# Mutations in a nanobody modelled against a DUF5615 domain-containing protein

The target was a bacterial DUF5615 domain-containing protein, possibly a single domain of it.

Target sequence: MKFLADENFDNTIIRGLIRRNSNIDIIRVQDVGLSGKDDPTILAWAARENRILLTHDVATITRYAYERVVASQPMPGVIEISLDAAVGKVIEDIILLLECSSESELEGQIQYLPL

Starting nanobody binder (numbered sequentially, not by an antibody scheme): QVQLVESGGGVVQPGRSLRLSCAASGFFSDIIYEGWYRQAPGKQRELVAYIDVDDDEIRYADSVKGRFTISRDNSKNTMYLQMNSLKPEDTAVYYCARFVFGYKLLIYWGQGTQVTVSS

Here is the predicted structure of the unmutated complex.
């Protein structure tokens, strides 16, 4: 299970995930030359790389992610994380998904955290 | 419990028209998209057209733009596909679908109706 963190995704969550699982495959939008790109471009890139998108943005990304599914285009998954959620709870929930879910359970889906 | 049933398929000559219907039975809550898909023999199912239920925005595949029209009649819980200027390349099984927000995205498919365009 591989992740792509949206440009504005909380780096505290990323650092906590790496601390809990040093083998986690997570990269950031800004680290792969996608800074400032629109949501359809980020979603298309994530699909080509078979990465689940981590984001705090629930509005526009949700619509574009579902539009990919409706158009029969690949959508590996999106995890939408509330800005109000406790960081420790979010980290625990992502680790739980990583350990207890298959990639197929997230394919074409938007998962809301906290669980 | 819930079902989608396509009708209106058949064999027609090139240049003719068909109107497909997709009748829904049972209760669907939180529909977000409705659409038509088609599958030719040996090919993957492809999008033909869909409606975003929230704002009635309509999208068409490039291959059918200007020839096909998707519509709904909410009073009959029925979706339509008007297919004009039919070509042999339109030959396929046509499926309707509803995309529903539940505990996850759920996709309900009809059983399909055959459309054959030949001389």
């Amino acid at each position: 299970m591989k992740f792509l963190a949206d440009e504005n995704f909380d780096n505290t969550i990323i650092r906590g995930l790496i601390r809990r699982n040093s083998n986690i495959d997570i990269i950031r939008v800004q680290d792969v030359g996608l800074s400032g790109k629109d949501d359809p471009t980020i979603l298309a890139w994530a699909a080509r790389e078979n990465r689940i998108l981590l984001t705090h943005d629930v509005a526009t990304i949700t619509r574009y992610a579902y539009e990919r599914v409706v158009a029969s285009q690949p959508m590996p998954g999106v995890i939408e994380i509330s800005l109000d959620a406790a960081v420790g709870k979010v980290i625990e929930d992502i680790i739980l998904l990583l350990e207890c879910s298959s990639e197929s359970e997230l394919e074409g889906q938007i998962q809301y955290l906290p669980l | 419990q819930v079902q989608l049933v396509e009708s209106g398929g058949g064999v027609v000559q090139p240049g003719r028209s068909l109107r497909l219907s997709c009748a829904a039975s049972g209760f669907f809550s939180d529909i977000i998209y409705e659409g038509w898909y088609r599958q030719a023999p040996g090919k993957q199912r492809e999008l033909v057209a869909y409606i975003d239920v929230d704002d009635d925005e309509i999208r068409y595949a490039d291959s059918v733009k200007g020839r096909f029209t998707i519509s709904r009649d909410n009073s009959k819980n029925t979706m339509y596909l008007q297919m004009n200027s039919l070509k042999p390349e339109d030959t396929a099984v046509y499926y309707c679908a509803r995309f529903v927000f539940g505990y996850k995205l759920l996709i309900y498919w009809g059983q399909g109706t055959q459309v054959t365009v030949s001389s």

All structures and binding outcomes given here are computed predictions, not measurements.

Round 1. Asp55Ser in CDR2 and Phe99Asp in CDR3 of the binder were together expected to lower affinity relative to the starting design, which remained the reference. The mutations removed a negative charge from one loop and put one in place of an aromatic ring in another. Neither design could be placed reliably on the target, so no contact explained the result.

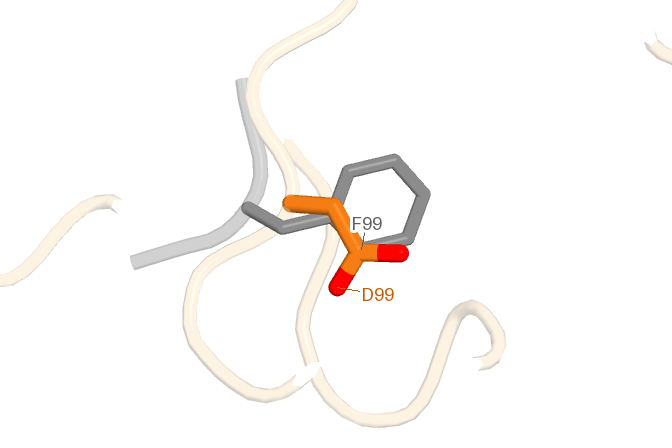
Binder Phe99Asp, with the old binder overlaid on the new pose and the old side chain gray and the new orange; target residues, blue in close-ups, are too distant to appear here. Only one of the repeated predictions is pictured each time, with dashes for its possible hydrogen bonds; the text counts only contacts that most of the models share.

Round 2. Tyr50Ile and Glu57Gln in binder CDR2, with Phe101Trp in CDR3, were predicted to be unfavorable for binding. They exchanged a phenol for a branched aliphatic group, neutralized an acid and enlarged an aromatic side chain. The binding mode was uncertain before and after, and the mutations were not kept.

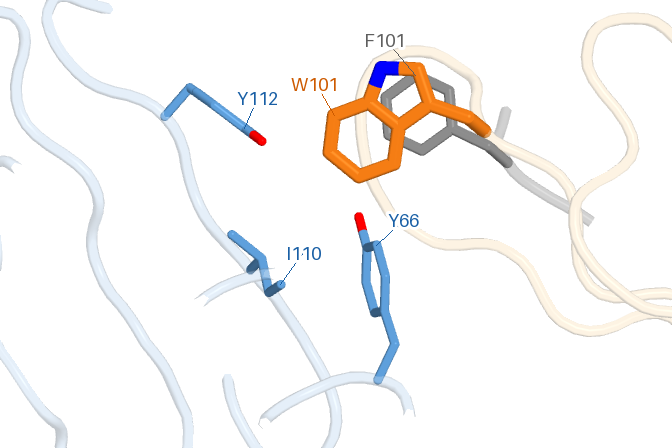
Binder Phe101Trp with target Tyr66, Ile110 and Tyr112.

Round 3. With Ile32Ser and Tyr33Asp in CDR1 and Val53Ser in CDR2, the binder was predicted to hold the target more loosely. Each mutation replaced a hydrophobic or aromatic side chain with a small polar or charged one. This may have removed surface useful for packing, although neither model was dependable enough to show it. The starting design stayed the reference.

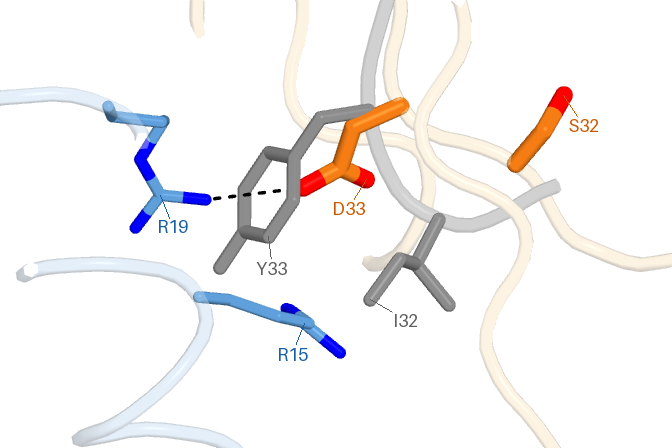
Binder Tyr33Asp and Ile32Ser with target Arg15 and Arg19, the old binder overlaid on the new pose.

Round 4. As a variant of the reference, Phe101Leu in CDR3 was predicted to be a far stronger binder. A well-defined complex emerged, in which binder Leu101 rested against Tyr66 on a target helix. Leucine can offer a nonpolar surface to a tyrosine ring, although this contact alone did not explain why it suited the site better than phenylalanine. The variant became the reference.

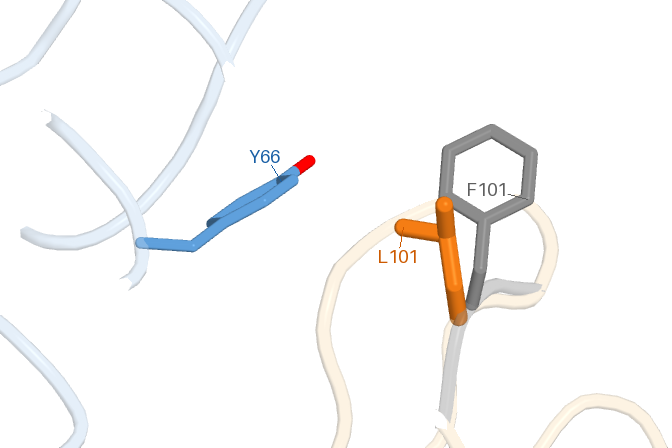
Binder Phe101Leu with target Tyr66.

Round 5. The variant carrying Tyr50Trp in CDR2 and Leu106Arg in CDR3 gave a large predicted loss of affinity. Binder residue 50 lay against target Val70 as either tyrosine or tryptophan, and residue 106 had no persistent target contact in either form. The larger ring or the added charge could have been responsible, but the contacts did not distinguish them. Neither mutation was retained.

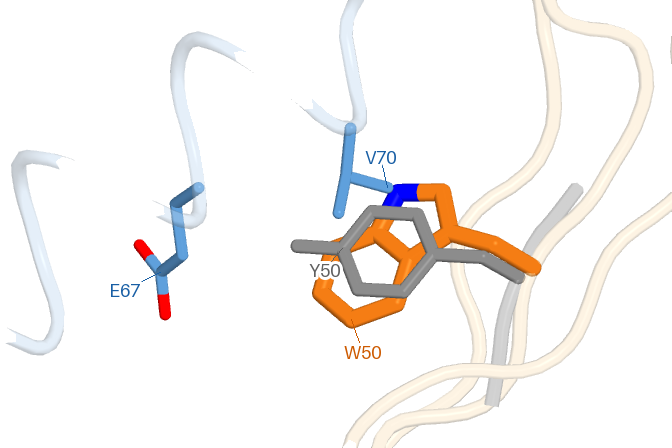
Binder Tyr50Trp with target Glu67 and Val70.

Round 6. Ile32Phe and Asp55Gln in the binder were expected to reduce affinity. Phe32 preserved the packing of Ile32 against target Tyr66. Gln55 still touched target Arg63, but its neutral amide could not maintain the salt bridge made by Asp55. Loss of that charge pairing was a plausible cause, though it was not tested alone, and the reference was unchanged.

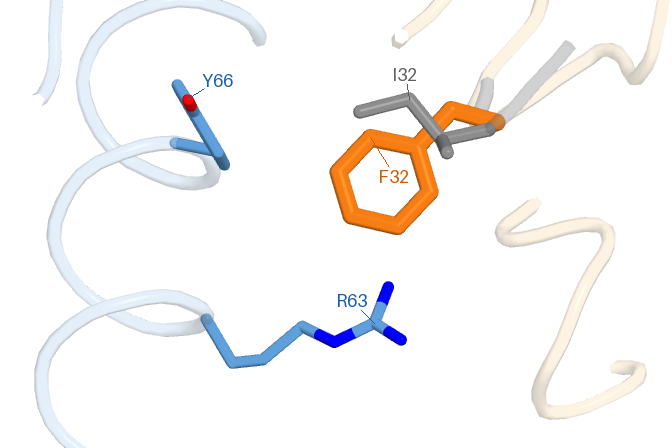
Binder Ile32Phe with target Arg63 and Tyr66.

Round 7. Binder mutations Tyr33Trp and Leu101Tyr were computed to be favorable for binding, and both entered the reference. Whereas Tyr33 had packed only against target Val70, the broader Trp33 spanned Arg63, Tyr66, Glu67 and Val70 along one face of the helix. Tyr101 kept the contact with target Tyr66 and also reached Thr62 and Arg63. Elsewhere, binder Tyr37 met target Val70, binder Leu47 gained a backbone hydrogen bond with target Ser72, and binder Tyr50 formed a hydrogen bond to target Glu67. Binder Ile32 and Lys104 lost their packing against target Tyr66 and Gln109, respectively, and binder Asp55 lost its salt bridge. Wider coverage of the helix probably outweighed these losses, but neither mutation could be credited separately.

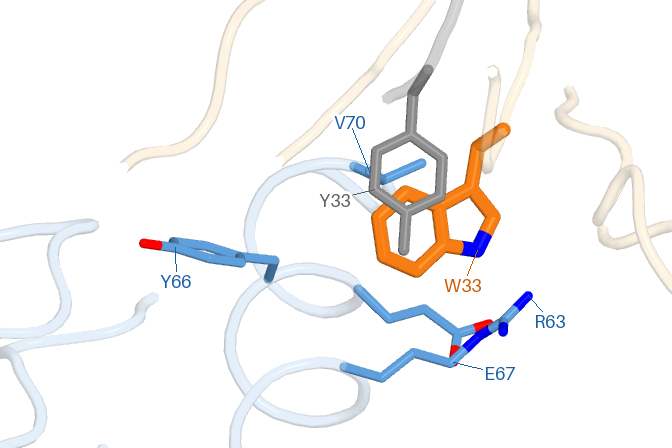
Binder Tyr33Trp with target Arg63, Tyr66, Glu67 and Val70.

Round 8. Once Phe99Pro was introduced, the binder was predicted to bind far more loosely. Phe99 had packed against target Val70, whereas the variant had no reliable orientation on the target. Proline removes the aromatic ring and constrains the backbone, so it may have both cost a hydrophobic contact and distorted the base of CDR3. Phe99 was kept.

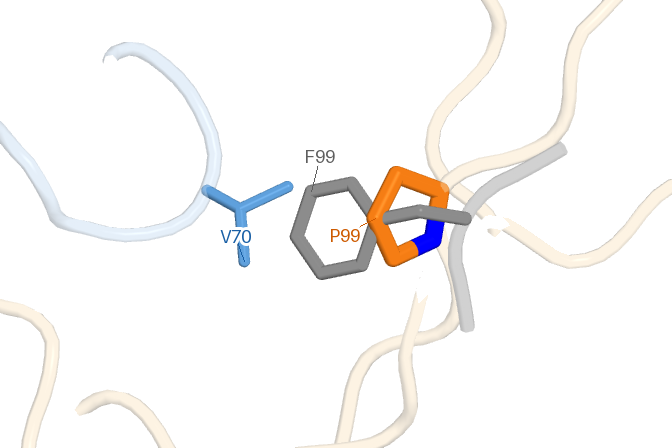
Binder Phe99Pro with target Val70, overlaid on the earlier design's pose.

Round 9. Tyr50Trp alone was predicted to make the reference a much weaker binder. Tyr50 had formed a hydrogen bond to target Glu67 while packing against Glu67, Val70 and Ala71; with tryptophan, the complex became uncertain. The site appeared to suit the size and hydroxyl of tyrosine, which was retained, and the same mutation may have contributed to the loss in round 5.

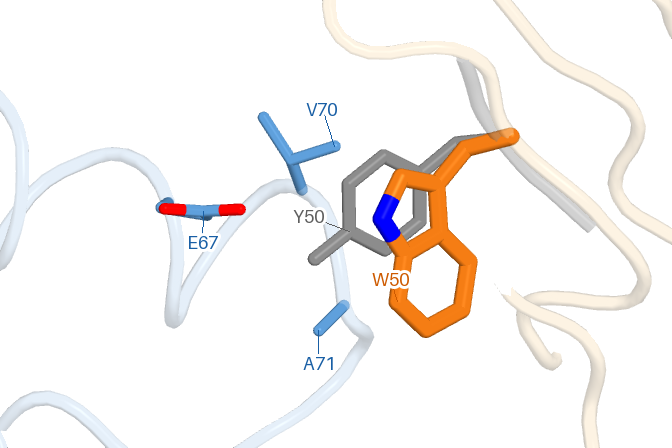
Binder Tyr50Trp with target Glu67, Val70 and Ala71, overlaid on the earlier design's pose.

Round 10. The CDR3 variant Ile107Val showed a large drop in predicted affinity and was set aside. Neither side chain made lasting contact with the target, yet binder Tyr101 lost its packing against target Thr62 and Arg63. This suggested an indirect effect, in which the extra bulk of isoleucine helped to hold the loop in position.

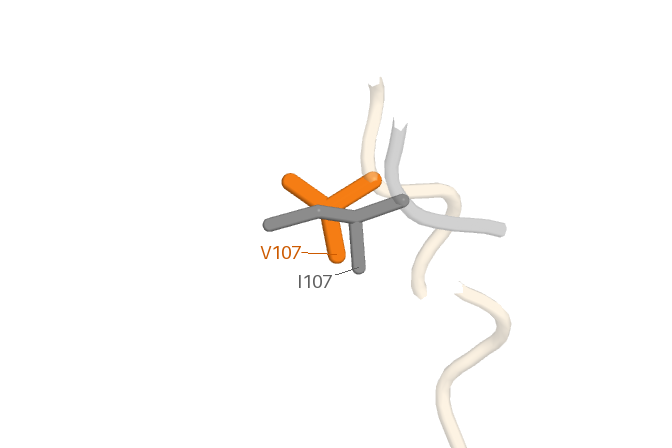
Binder Ile107Val, with no target residue near enough to be drawn.

Round 11. Trp33Asp and Leu106Arg in the binder were expected to lower affinity sharply. Trp33 had covered the target helix from Arg63 to Val70, while Leu106 had no consistent partner on the target. The variant could not be positioned with confidence and was dropped. Replacing a broad ring with a short acid near target Glu67 was a likely cause, although Leu106Arg could also have contributed.

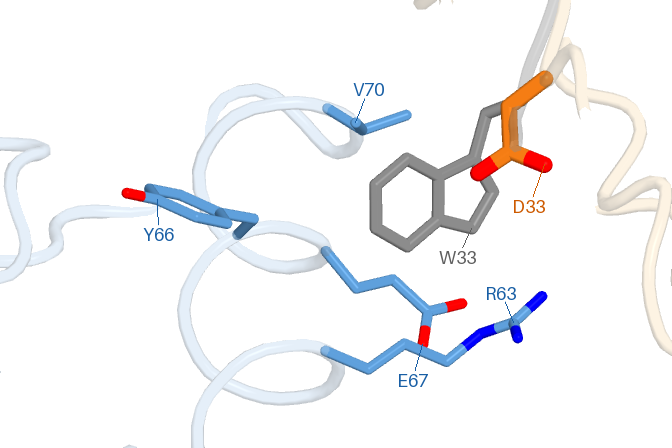
Binder Trp33Asp with target Arg63, Tyr66, Glu67 and Val70, overlaid on the earlier design's pose.

Round 12. Gly102Glu with Ile107Val in binder CDR3 was predicted to be highly unfavorable for binding, and the reference stood. Gly102 had only grazed target Tyr112, and the variant lacked a defined binding mode. Glutamate might restrict a turn that glycine permits, but Ile107Val had caused a large predicted loss by itself, so the effect of Gly102Glu remained unresolved.

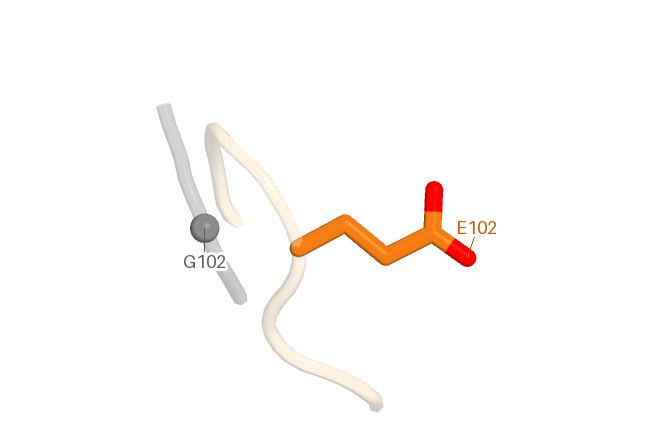
Binder Gly102Glu overlaid on the earlier design's pose, with no target residue near enough to be drawn.

Round 13. With Trp33Asp, Leu106Arg and Ile107Val combined, the binder was modelled as binding much more loosely. Only Trp33 among these residues had steadily contacted the target, and no trustworthy complex was obtained for the variant. The result agreed with rounds 10 and 11, and none of the mutations was carried forward.

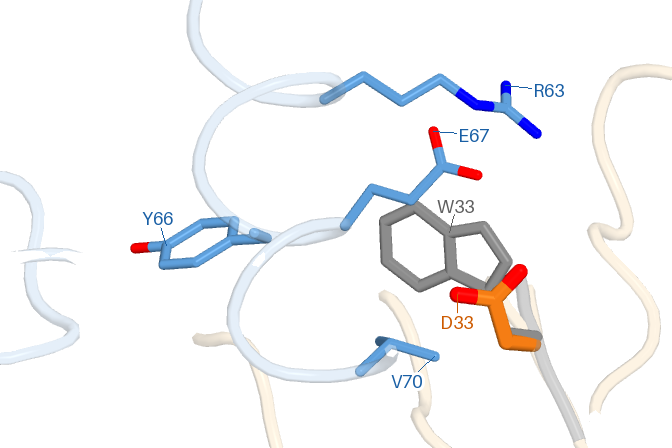
Binder Trp33Asp superimposed on the earlier design's pose, beside target Arg63, Tyr66, Glu67 and Val70.

Round 14. The variant with Trp33Glu and Lys104Leu was predicted to be a far weaker binder than the reference and was discarded. Its placement on the target was uncertain. Binder Lys104 had merely brushed target Tyr66 and Gln109, making loss of the extensive Trp33 packing the likelier explanation. Glutamate is longer than aspartate, but it likewise brings negative charge and no flat ring.

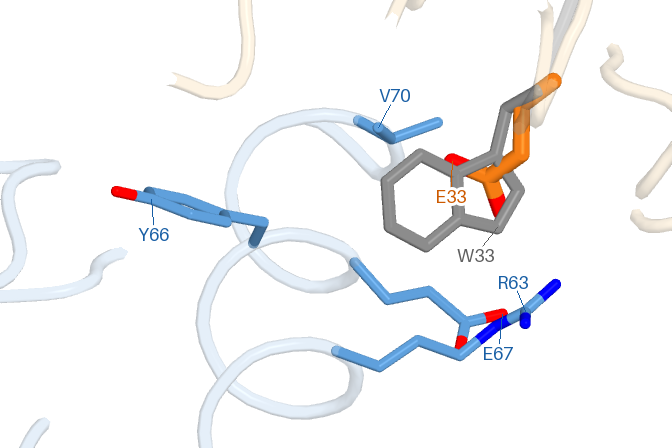
Binder Trp33Glu with target Arg63, Tyr66, Glu67 and Val70, overlaid on the earlier design's pose.

Round 15. Tyr101Phe with Leu105Ile in binder CDR3 led to a large predicted affinity loss. Tyr101 had lain against target Thr62, Arg63 and Tyr66, and Leu105 against target Tyr66 and Val69. Although the mutations only removed a hydroxyl and moved a branch point, the variant had no dependable binding mode and was not kept. Phe101 had also fared poorly against leucine in round 4, but a role for Ile105 could not be excluded.

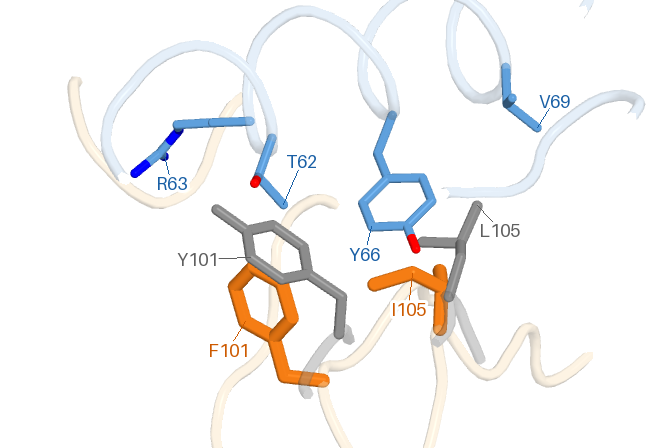
Binder Tyr101Phe and Leu105Ile with target Thr62, Arg63, Tyr66 and Val69, overlaid on the earlier design's pose.

Round 16. Asp54Trp in CDR2 and Leu105Arg in CDR3 were expected to weaken the binder's affinity greatly. The first removed an acid that had formed a salt bridge with target Arg63, and the second put a charge where leucine had met target Tyr66 and Val69. Either could explain why the complex was no longer modelled reliably. The reference was retained.

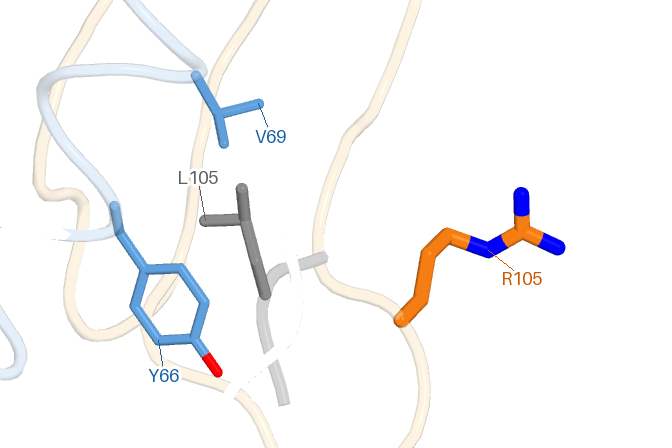
Binder Leu105Arg with target Tyr66 and Val69, overlaid on the earlier design's pose.

Round 17. Ile32Asn, Tyr101Leu and Tyr103Arg in the binder were predicted to be favorable for binding, and the variant became the reference. Residue 32 made only glancing contact with target Arg63 before and after. Leu101 kept the packing against target Arg63 and Tyr66 but no longer reached Thr62. Whereas Tyr103 had skimmed target Tyr66 and Tyr112, Arg103 formed backbone hydrogen bonds with both and packed against Tyr112. These new interactions offered the most direct explanation, although the mutations were not tested separately.

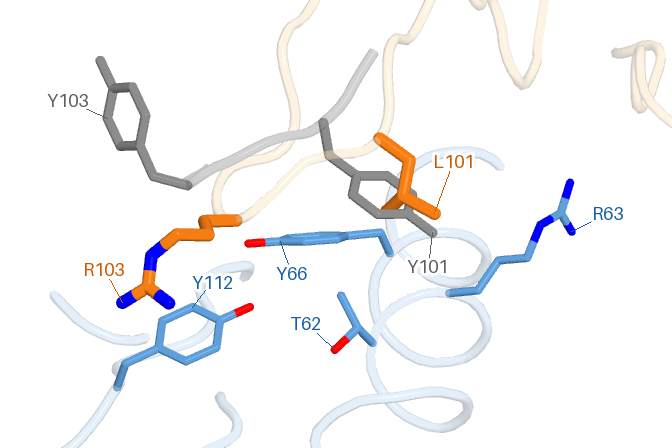
Binder Tyr101Leu and Tyr103Arg with target Thr62, Arg63, Tyr66 and Tyr112.

Round 18. With Tyr50Trp and Lys104Gly, the binder was predicted to hold the target far less tightly. Trp50 packed against target Glu67 and Ala71 but lacked the Glu67 hydrogen bond and Val70 contact of tyrosine. Residue 104 stayed in marginal contact with target Tyr66. Backbone hydrogen bonds were also lost between binder Leu47 and target Ser72, and between binder Arg103 and target Tyr66 and Tyr112. The bulkier ring may have shifted the interface, and glycine may have loosened CDR3; neither was adopted.

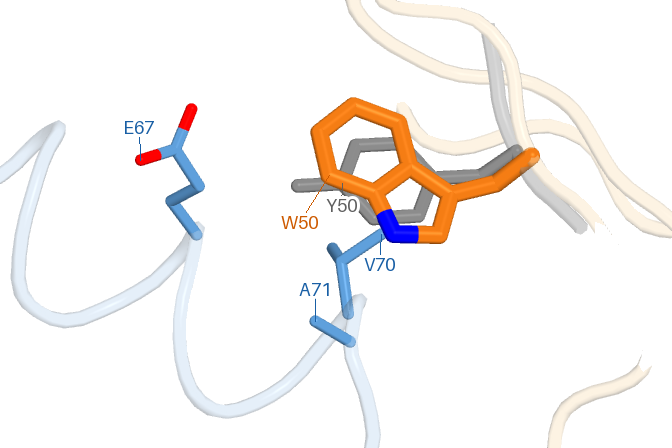
Binder Tyr50Trp with target Glu67, Val70 and Ala71.

Round 19. The variant combining Ile31Asp, Trp33Asp and Leu106Arg gave a large loss in computed affinity, leaving the reference unchanged. Binder Ile31 and Leu106 had made no sustained target contact, whereas Trp33 had lain across the helix. As in the other variants with an acid at position 33, the binding mode was uncertain, consistent with a need for an aromatic surface there.

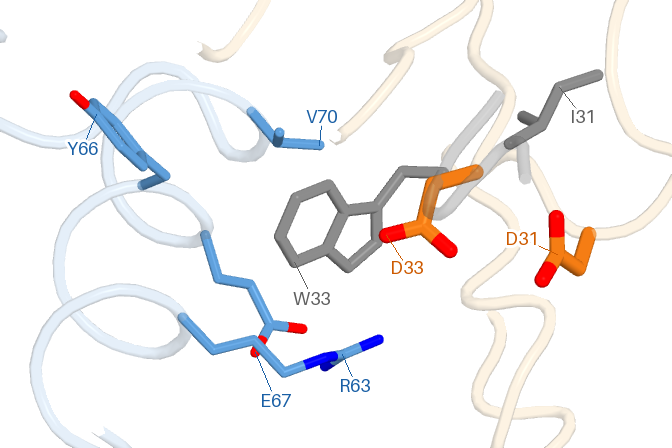
Binder Trp33Asp and Ile31Asp with target Arg63, Tyr66, Glu67 and Val70, overlaid on the earlier design's pose.

The best design overall came from round 17 and differed from the start by Ile32Asn, Tyr33Trp, Phe101Leu and Tyr103Arg. It was predicted to bind far better than the starting nanobody, through a confidently modelled interface.

Final sequence: QVQLVESGGGVVQPGRSLRLSCAASGFFSDINWEGWYRQAPGKQRELVAYIDVDDDEIRYADSVKGRFTISRDNSKNTMYLQMNSLKPEDTAVYYCARFVLGRKLLIYWGQGTQVTVSS

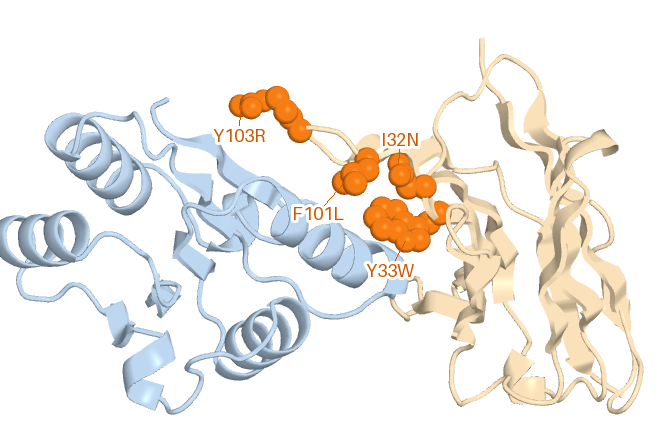
The whole final complex, with the target pale blue, the binder pale orange and side chains that differ from the start shown as orange spheres.

The predictions favored a binder that covered the target helix from Arg63 to Ala71 with aromatic and aliphatic side chains. Binder Trp33 lay across this face, with Phe99 against target Val70, Leu105 against target Tyr66 and Val69, and Leu101 against target Arg63 and Tyr66; tyrosine was also accommodated at position 101. Polar contacts complemented this packing. Binder Asp52 and Asp54 paired with target Arg63, although Asp52 also sat near the like charge of target Glu67, and binder Tyr50 formed a hydrogen bond to Glu67. Binder Arg103 added backbone hydrogen bonds with target Tyr66 and Tyr112. In the binder framework, Tyr37 hydrogen-bonded to the backbone of target Val70, and Leu47 engaged target Ala71 and Ser72.

The single mutations indicated that a binder should avoid Trp50, Pro99, Phe101 and Val107, the last despite its lack of steady target contact. Acids at position 33 and Arg106 recurred in variants of lower predicted affinity, but always alongside other mutations. Overall, the models favored a broad ring at binder position 33, tyrosine at 50, acids facing target Arg63, and a CDR3 that kept both its hydrophobic contacts and the residues likely to support its shape.